Side-chain swaps in an antibody against a bacterial stress responsive protein

The target is a bacterial stress responsive protein, or possibly one domain of it.

Target sequence: MIRHVVFFKFKPESAADRTEVLDQLRALPDKINVIRSFEVGEDVLHSARSWDAVLIAAYDDLQALDIYTRHDDHVEVALKLREICDAVASVDFEY

Starting antibody Fv, numbered sequentially along each chain: VH: QVQLLESGAVLARPGTSVKISCKASGFDIDYNRNHWVKQRPGQGLEWIGGNRLFNSETMYDPKFQGRVTITADTSTSTVFMELSSLRSEDTAVYYCARDDEYYIGYWGQGTLVTVSS VL: DIQMTQSPSSLSASVGDRVTITCKASQDVRNFLSWYQQKPEKAPKSLIYYARHLADGVPSRFSGSGSGTDYTLTISSLQPEDFATYYCLQDSDGISTFGGGTKVEIK

Predicted complex (target, then binder):
């Protein structure tokens, strides 16, 4: 299986948009059937090394992850996230 | 920084084959789709095919299927395109290219193949 | 197989003109449509992806619009460096298809 982990660091000026875009991200499992698990969390520690939010998801294999990545509903949300974030980082690994 | 460096110009005879290399630097060629694109002199762009190594996916435009083979060597970060049974209409510039998430973001410099009798 | 009809095949325009170029797909490509600029003897350069999003470093005078089968590239005020050939590309189903191209020439 593939574990998909994505970190988000929001632009300070995007505070009003964060909740709406994160809620759109949380809605993706209802629309994309290759998603096996999908958790969206916001950071509570606020340390110097903390990022602002995380997606932790699972897919059967890299082909399933690719179907998710190219899915229309995911692309719409991903491009909105790109607009409101200063940085996005990811790790994808087998487990 | 991503760069795609293609092999040099080729002069070939009809009925032979040509194999063009495309060396990627700065990235792994495994996940993102690699592309090959043909452009005849004074003509438009024509997609030949592409591959993704992580899932062994290779796709060809039907016009090229049977004459083109796209391969790769991950140890050297190099993608290859071999075109067989060359004919005069195969005289063209051949670009290698690579996706950058949502679009073709990186292009090689182009390889001129000239097929002359 | 998806067919792309790009129009016009060529146009003449002056610096400062608004230019529009269209691509029509034979079927719904679900916004997986991009636009490329090519100058003579150069590799293509990305302009627009996913129908309307600017590629990195592309000036804001370029814009994309459309959905379904009908897509448009607009240059709001043509600059001297914009005289080039423009191509659309659909990428909705694993086989990519270029439009026939539009040569934008100085009037």
């Amino acid at each position: 299986m593939i574990r998909h982990v994505v970190f988000f660091k929001f632009k300070p000026e995007s505070a009003a948009d964060r909740t709406e875009v994160l809620d759109q991200l949380r809605a993706l499992p209802d629309k994309i059937n290759v998603i096996r698990s999908f958790e969206v969390g916001e950071d509570v520690l606020h340390s110097a090394r903390s990022w602002d939010a995380v997606l932790i998801a699972a897919y059967d294999d890299l082909q399933a992850l690719d179907i998710y990545t190219r899915h229309d509903d995911h692309v719409e949300v991903a491009l909105k996230l790109r607009e409101i974030c200063d940085a996005v980082a990811s790790v994808d690994f087998e487990y | 920084q991503v760069q795609l460096l293609e092999s040099g110009a080729v002069l070939a005879r009809p009925g032979t084959s040509v194999k063009i290399s495309c060396k990627a630097s700065g990235f792994d060629i495994d996940y993102n789709r690699n592309h090959w694109v043909k452009q005849r002199p004074g003509q438009g762009l024509e997609w030949i095919g592409g591959n993704r190594l992580f899932n062994s996916e290779t796709m060809y435009d039907p016009k090229f299927q049977g004459r083109v083979t796209i391969t790769a060597d991950t140890s050297t970060s190099t993608v290859f395109m071999e075109l067989s049974s060359l004919r005069s209409e195969d005289t063209a510039v051949y670009y290698c290219a690579r996706d950058d998430e949502y679009y073709i973001g990186y292009w090689g410099q182009g390889t001129l193949v000239t097929v002359s009798s | 197989d998806i067919q792309m009809t790009q129009s016009p095949s060529s146009l003449s325009a002056s610096v400062g003109d608004r230019v529009t170029i269209t691509c029509k797909a034979s079927q719904d490509v679900r916004n997986f449509l991009s636009w490329y600029q090519q100058k003579p003897e150069k590799a293509p350069k990305s302009l627009i992806y996913y129908a309307r999003h600017l590629a990195d470093g592309v000036p804001s005078r370029f814009s994309g619009s459309g959905s379904g089968t009908d897509y448009t590239l607009t240059i709001s005020s043509l600059q001297p460096e914009d005289f080039a050939t423009y191509y659309c590309l659909q990428d909705s189903d694993g086989i990519s298809t270029f439009g026939g191209g539009t040569k934008v020439e100085i009037k």

All structures and binding effects here are model predictions, not experimental findings.

Does heavy Phe54Lys render the binder less effective than the template, the best design so far?

Prediction: Yes, far less effective. In CDR-H2, the phenylalanine rests against target Leu62 and Asp66; with lysine, no reliable pose emerges. A charge that might pair with Asp66 apparently cannot replace the ring's nonpolar surface.

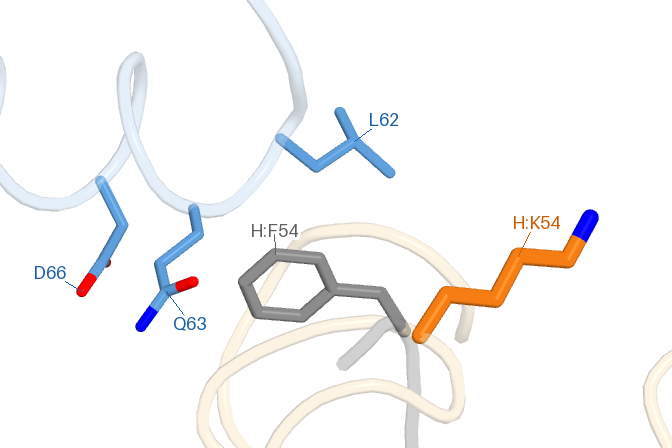
Heavy Phe54Lys near target Leu62, Gln63 and Asp66, with the old side chain gray, the new one orange and the target's residues blue. Here and below, any dashes link polar atoms that lie close in one sampled model; some don't hold up in repeat predictions, and the text doesn't count them.

Is the binder worse than the template after heavy Asn55Ser/Tyr102Ser?

Prediction: Yes, it binds far worse. Asn55 in CDR-H2 touches target Gln63, and Tyr102 in CDR-H3 covers target Val75 and Leu79. The mutant has no convincing placement. Serine probably leaves that hydrophobic pair exposed, though either swap could contribute.

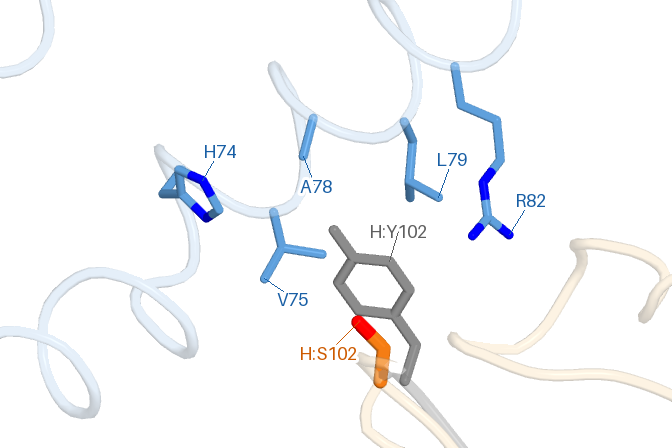
Heavy Tyr102Ser near target Val75, Ala78 and Leu79.

Is the heavy Tyr31Phe mutant expected to bind more strongly?

Prediction: No, it appears comparable. This CDR-H1 residue loses its hydrogen bond to target Asp66 but still leans against it. Hydrogen bonds form elsewhere, from heavy Asn55 to target Gln63 and light His53 to target Glu83. The hydroxyl seems dispensable, and the template stays.

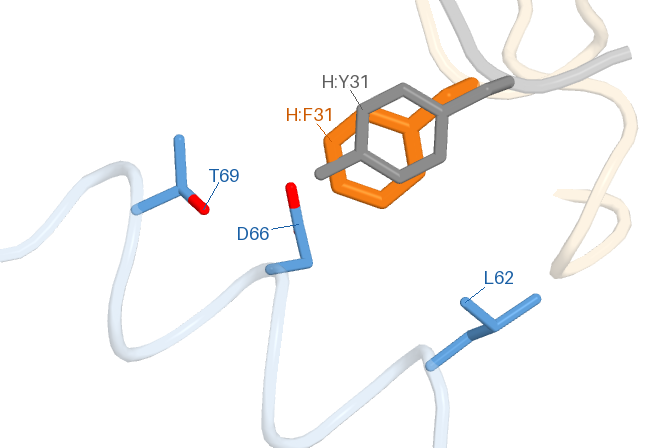
Heavy Tyr31Phe near target Leu62, Asp66 and Thr69.

If you tried light Arg30Asn/Tyr50Trp, what outcome would you anticipate?

Prediction: A large decline. Arg30 in CDR-L1 forms a salt bridge with target Asp72. Tyr50 in CDR-L2 lies across target Val75, Glu76 and Leu79, hydrogen bonding to the glutamate. The model cannot place the mutant with confidence, perhaps because of the lost charge, the bulkier ring or both.

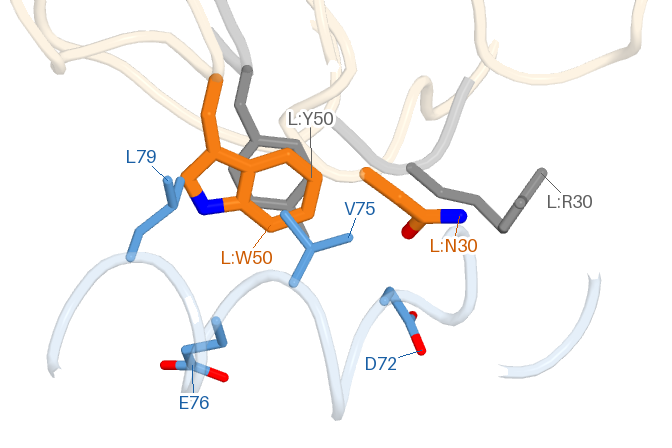
Light Arg30Asn/Tyr50Trp near target Asp72, Val75, Glu76 and Leu79.

Does heavy Tyr102His make the binder less effective?

Prediction: Yes, far less effective. This swap alone leaves no dependable pose. Histidine is aromatic but smaller and more polar than tyrosine, so it is probably a poor cover for target Val75 and Leu79.

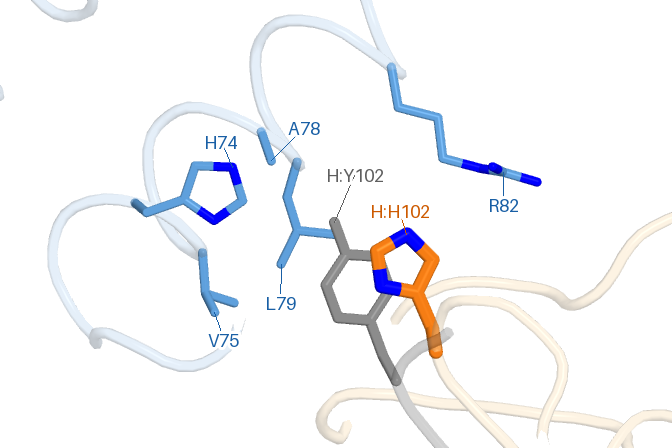
Heavy Tyr102His near target Val75, Ala78 and Leu79.

Is this a worse binder after light Arg30His/Tyr50Met?

Prediction: Yes, it binds worse. Light His30 only grazes target Asp72, without a salt bridge. Light Met50 keeps the nonpolar contact with target Val75 and Leu79 but loses Glu76, and heavy Tyr31 drops its hydrogen bond to target Asp66. Together, these polar losses plausibly explain the decline.

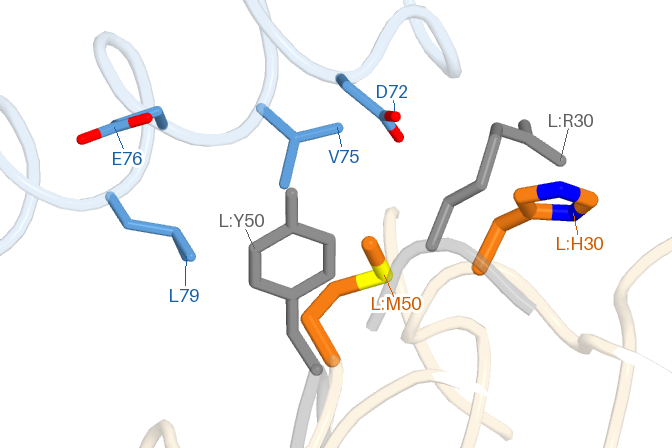
Light Arg30His/Tyr50Met near target Asp72, Val75, Glu76 and Leu79.

Is the heavy Tyr31Arg/light Arg30His mutant expected to bind more strongly?

Prediction: No, it appears comparable. The old residues engage target Asp66 and Asp72, whereas neither new one holds a lasting contact. The pose shifts: light Tyr50 moves its hydrogen bond from target Glu76 to Asp72, and heavy Asp100 pairs with target Arg82. Such rearrangements may offset the losses. The template is unchanged.

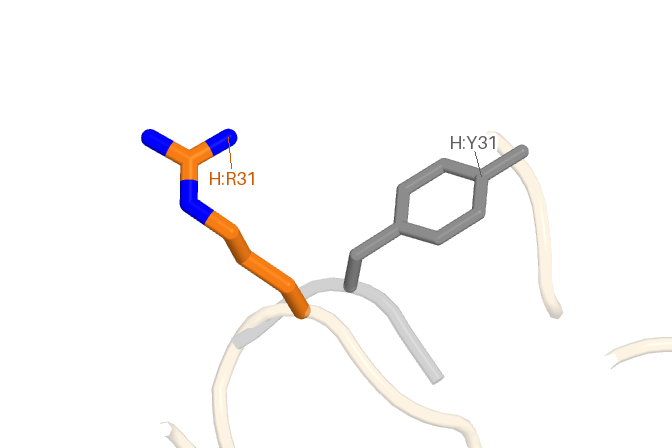
Heavy Tyr31Arg, with the old binder laid onto the new pose and no target residue close enough to draw.

What would you anticipate from light Asn31His/His53Val?

Prediction: Essentially no change. Asn31 in CDR-L1 only brushes target Glu76, and histidine there finds no steady partner. At position 53 in CDR-L2, valine touches target Leu79 as histidine did. Contacts elsewhere come and go, apparently in balance, and neither swap is kept.

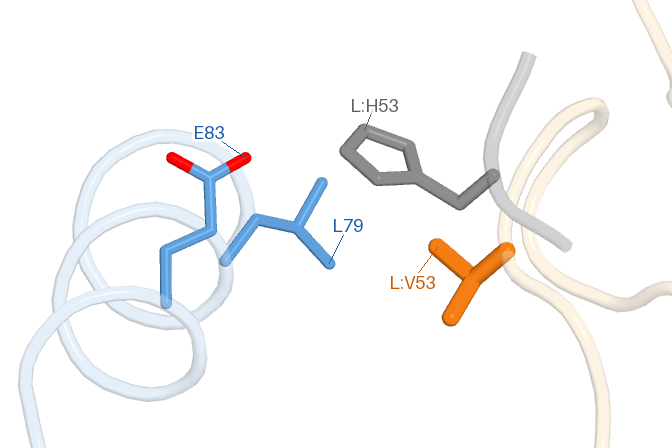
Light His53Val near target Leu79 and Glu83.

Does light His53Tyr render the binder less effective?

Prediction: No, more effective. Tyrosine keeps histidine's contact with target Leu79 and extends to Glu83, one helical turn along. The longer ring's extra coverage probably outweighs some lost packing between light Arg30 and target Asp72. This mutant becomes the template.

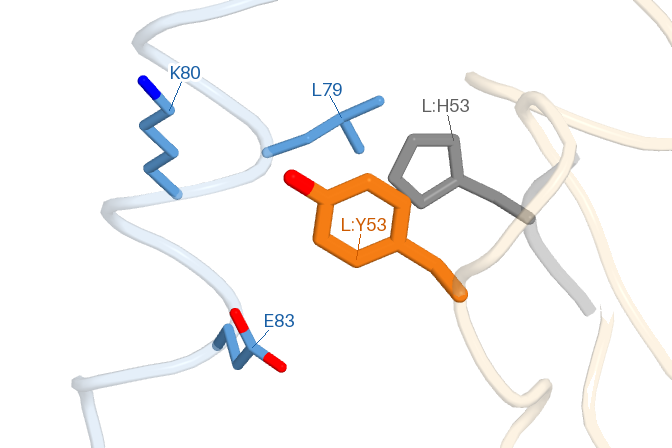
Light His53Tyr near target Leu79, Lys80 and Glu83.

Is the binder worse than the template after light Tyr50Lys/Tyr53Leu?

Prediction: Yes, it binds far worse. The two tyrosines together span target Val75, Leu79 and Glu83, with Tyr50 hydrogen bonded to Glu76. Without them, the model finds no trustworthy pose. Lysine could in principle pair with Glu76, but removing both rings probably costs too much packing.

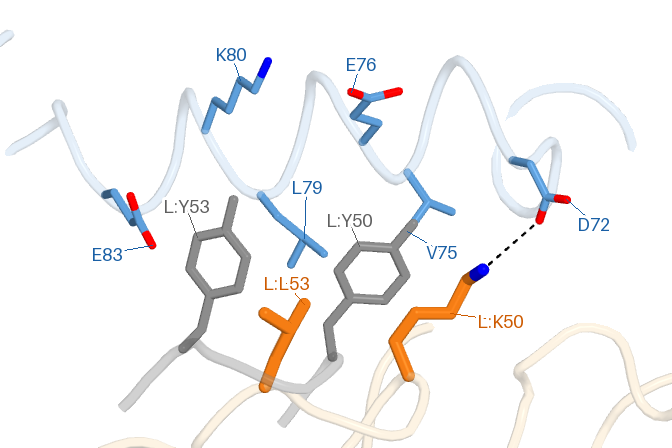
Light Tyr50Lys/Tyr53Leu near target Val75, Glu76, Leu79 and Glu83.

Is the light Tyr53Ile mutant expected to bind more strongly?

Prediction: No, it appears to bind far more weakly. Isoleucine still meets target Leu79 but trades Glu83 for Arg82, while heavy Tyr102 and light Tyr49 both lose Leu79. The branched side chain may unsettle this cluster. Since valine was tolerated in place of histidine, however, the size of the drop is not fully explained.

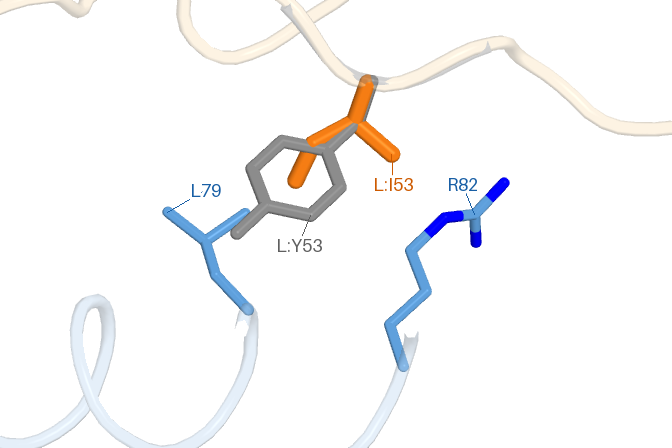
Light Tyr53Ile near target Leu79 and Arg82, with the old binder laid onto the new pose.

If you tried light Phe32Trp/Tyr49Phe, what would you anticipate?

Prediction: An improvement. In CDR-L1, Phe32 merely touches target Asp72, whereas tryptophan, with its ring NH, hydrogen bonds to it and also covers Val75. At framework position 49, phenylalanine keeps target Leu79 and adds contact with Arg82. That arginine's salt bridge passes from heavy Glu101 to light Asp56. Either swap could drive the gain, and both enter the template.

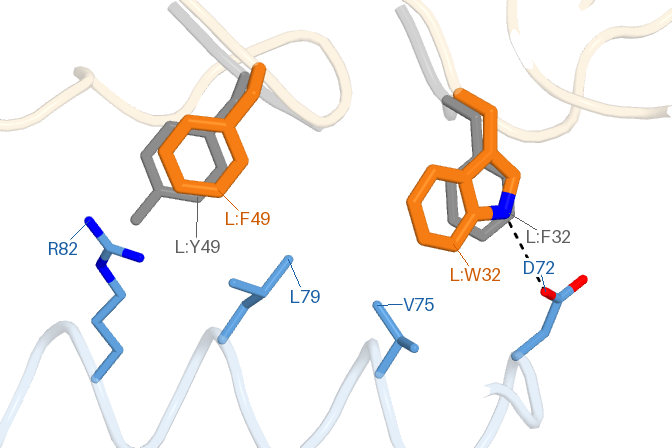
Light Phe32Trp/Tyr49Phe near target Asp72, Val75, Leu79 and Arg82.

Does light Tyr53Lys/Asp56Gly make the binder less effective?

Prediction: Yes, less effective. Light Lys53 stays against target Leu79 and forms a salt bridge with Glu83, but light Arg52 loses its own bridge to that glutamate. Glycine at CDR-L2 position 56 gives up target Arg82, which pairs with heavy Glu101 again. Charge partners seem merely exchanged, while the tyrosine ring and light Phe49's contact with Arg82 are lost.

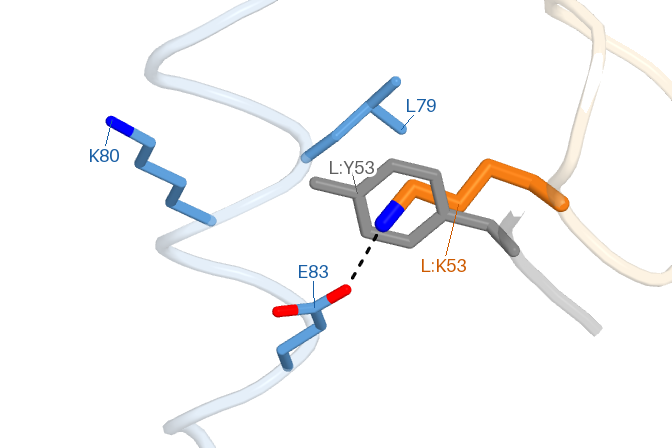
Light Tyr53Lys near target Leu79, Lys80 and Glu83.

Is this a worse binder after heavy Tyr102Leu/light Tyr50Asp?

Prediction: Yes, it binds far worse. Both tyrosines cover target Val75 and Leu79, and no credible pose survives their replacement. Leucine lacks a ring's broad face, and aspartate would put a negative charge near target Glu76. Either could be responsible.

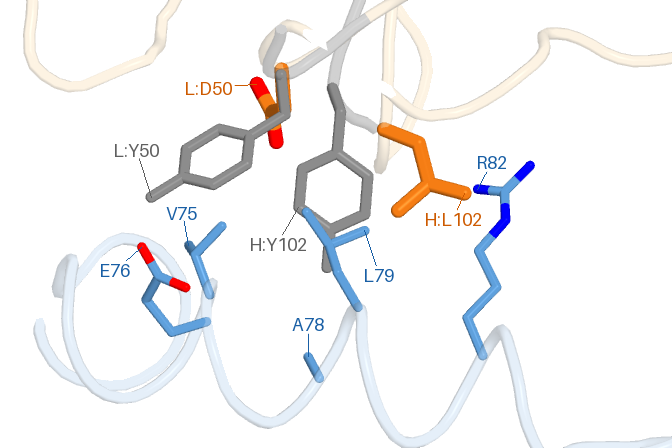
Heavy Tyr102Leu/light Tyr50Asp near target Val75, Glu76 and Leu79, with the mutant laid onto the earlier design's pose.

Is the heavy Asn55Phe/light Asn31Lys mutant expected to bind more strongly?

Prediction: Yes, it appears to bind more strongly. The asparagines only skim target Arg70 and Glu76, respectively. Heavy Phe55 now lies against target Leu62 and Asp66, and light Lys31 forms a salt bridge with Glu76. Heavy Glu101 regains target Arg82, although heavy Tyr31 and Phe54 lose their contacts with Asp66. Filling underused positions probably helps, but the credit cannot be divided. Both swaps join the template.

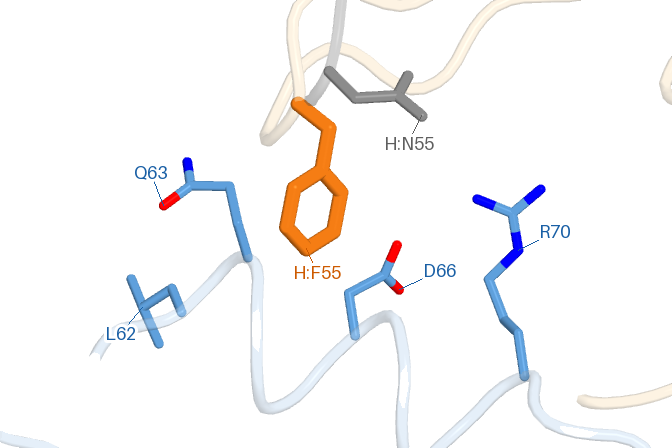
Heavy Asn55Phe near target Leu62, Gln63, Asp66 and Arg70.

What would you anticipate from heavy Arg52Gln/Tyr102Trp?

Prediction: A decline. Arg52 in CDR-H2 forms a salt bridge with target Asp66, despite sitting near the like-charged Arg70; glutamine scarcely reaches either. Heavy Trp102 keeps target Val75 and Leu79 and adds Ala78, but neighboring heavy Glu101 loses target Arg82. The missing salt bridges may outweigh the added packing, though neither swap is tested alone.

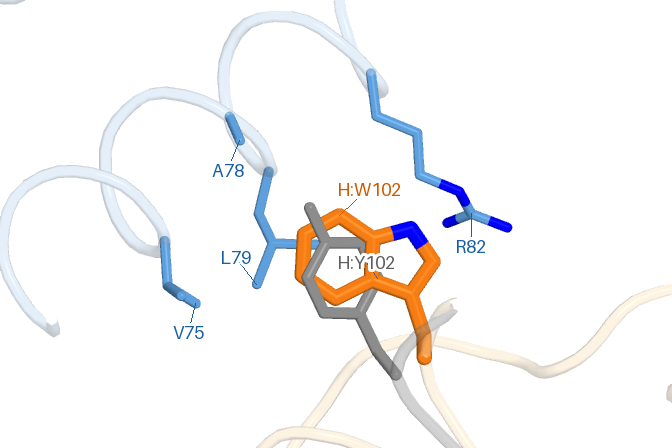
Heavy Tyr102Trp near target Val75, Ala78, Leu79 and Arg82.

The best design overall carries heavy Asn55Phe and light Asn31Lys/Phe32Trp/Tyr49Phe/His53Tyr. It is predicted to bind far better than the starting antibody, with a confidently modelled interface.

Final sequence: VH: QVQLLESGAVLARPGTSVKISCKASGFDIDYNRNHWVKQRPGQGLEWIGGNRLFFSETMYDPKFQGRVTITADTSTSTVFMELSSLRSEDTAVYYCARDDEYYIGYWGQGTLVTVSS VL: DIQMTQSPSSLSASVGDRVTITCKASQDVRKWLSWYQQKPEKAPKSLIFYARYLADGVPSRFSGSGSGTDYTLTISSLQPEDFATYYCLQDSDGISTFGGGTKVEIK

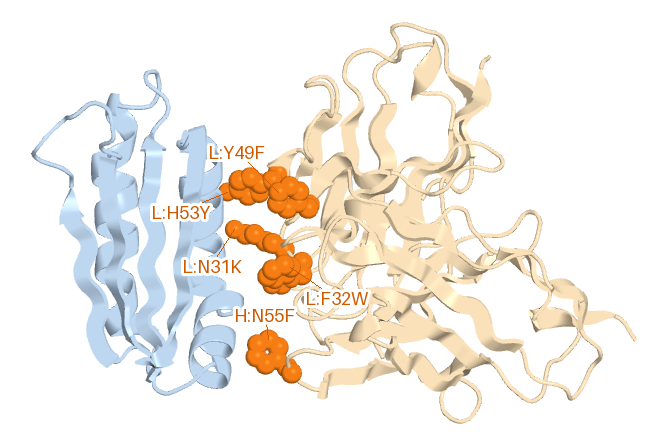
The whole final complex, with the target pale blue, the binder pale orange and side chains that differ from the start as orange spheres.

On this helical surface, the predictions favor aromatic cover for target Val75 and Leu79, supplied by heavy Tyr102 and light Trp32, Phe49, Tyr50 and Tyr53. Light Tyr50 also hydrogen bonds to target Glu76, and light Tyr53 reaches Glu83. Target Leu62 suits a second aromatic patch, heavy Phe54 and Phe55.

Around these rings, the predictions favor complementary charges. Heavy Arg52 meets target Asp66, while light Arg30, Lys31 and Arg52 meet target Asp72, Glu76 and Glu83, respectively. Heavy Glu57 pairs with target Arg70, and heavy Glu101 and light Asp56 with target Arg82.

They argue against lysine at heavy 54, smaller side chains at heavy 102 and giving up the tyrosine at light 53. Every mutant lacking light Tyr50 also fares worse, though each carries a second swap. Heavy 31 appears more forgiving. A new salt bridge looks most promising where it uses an idle position and leaves the aromatic core intact.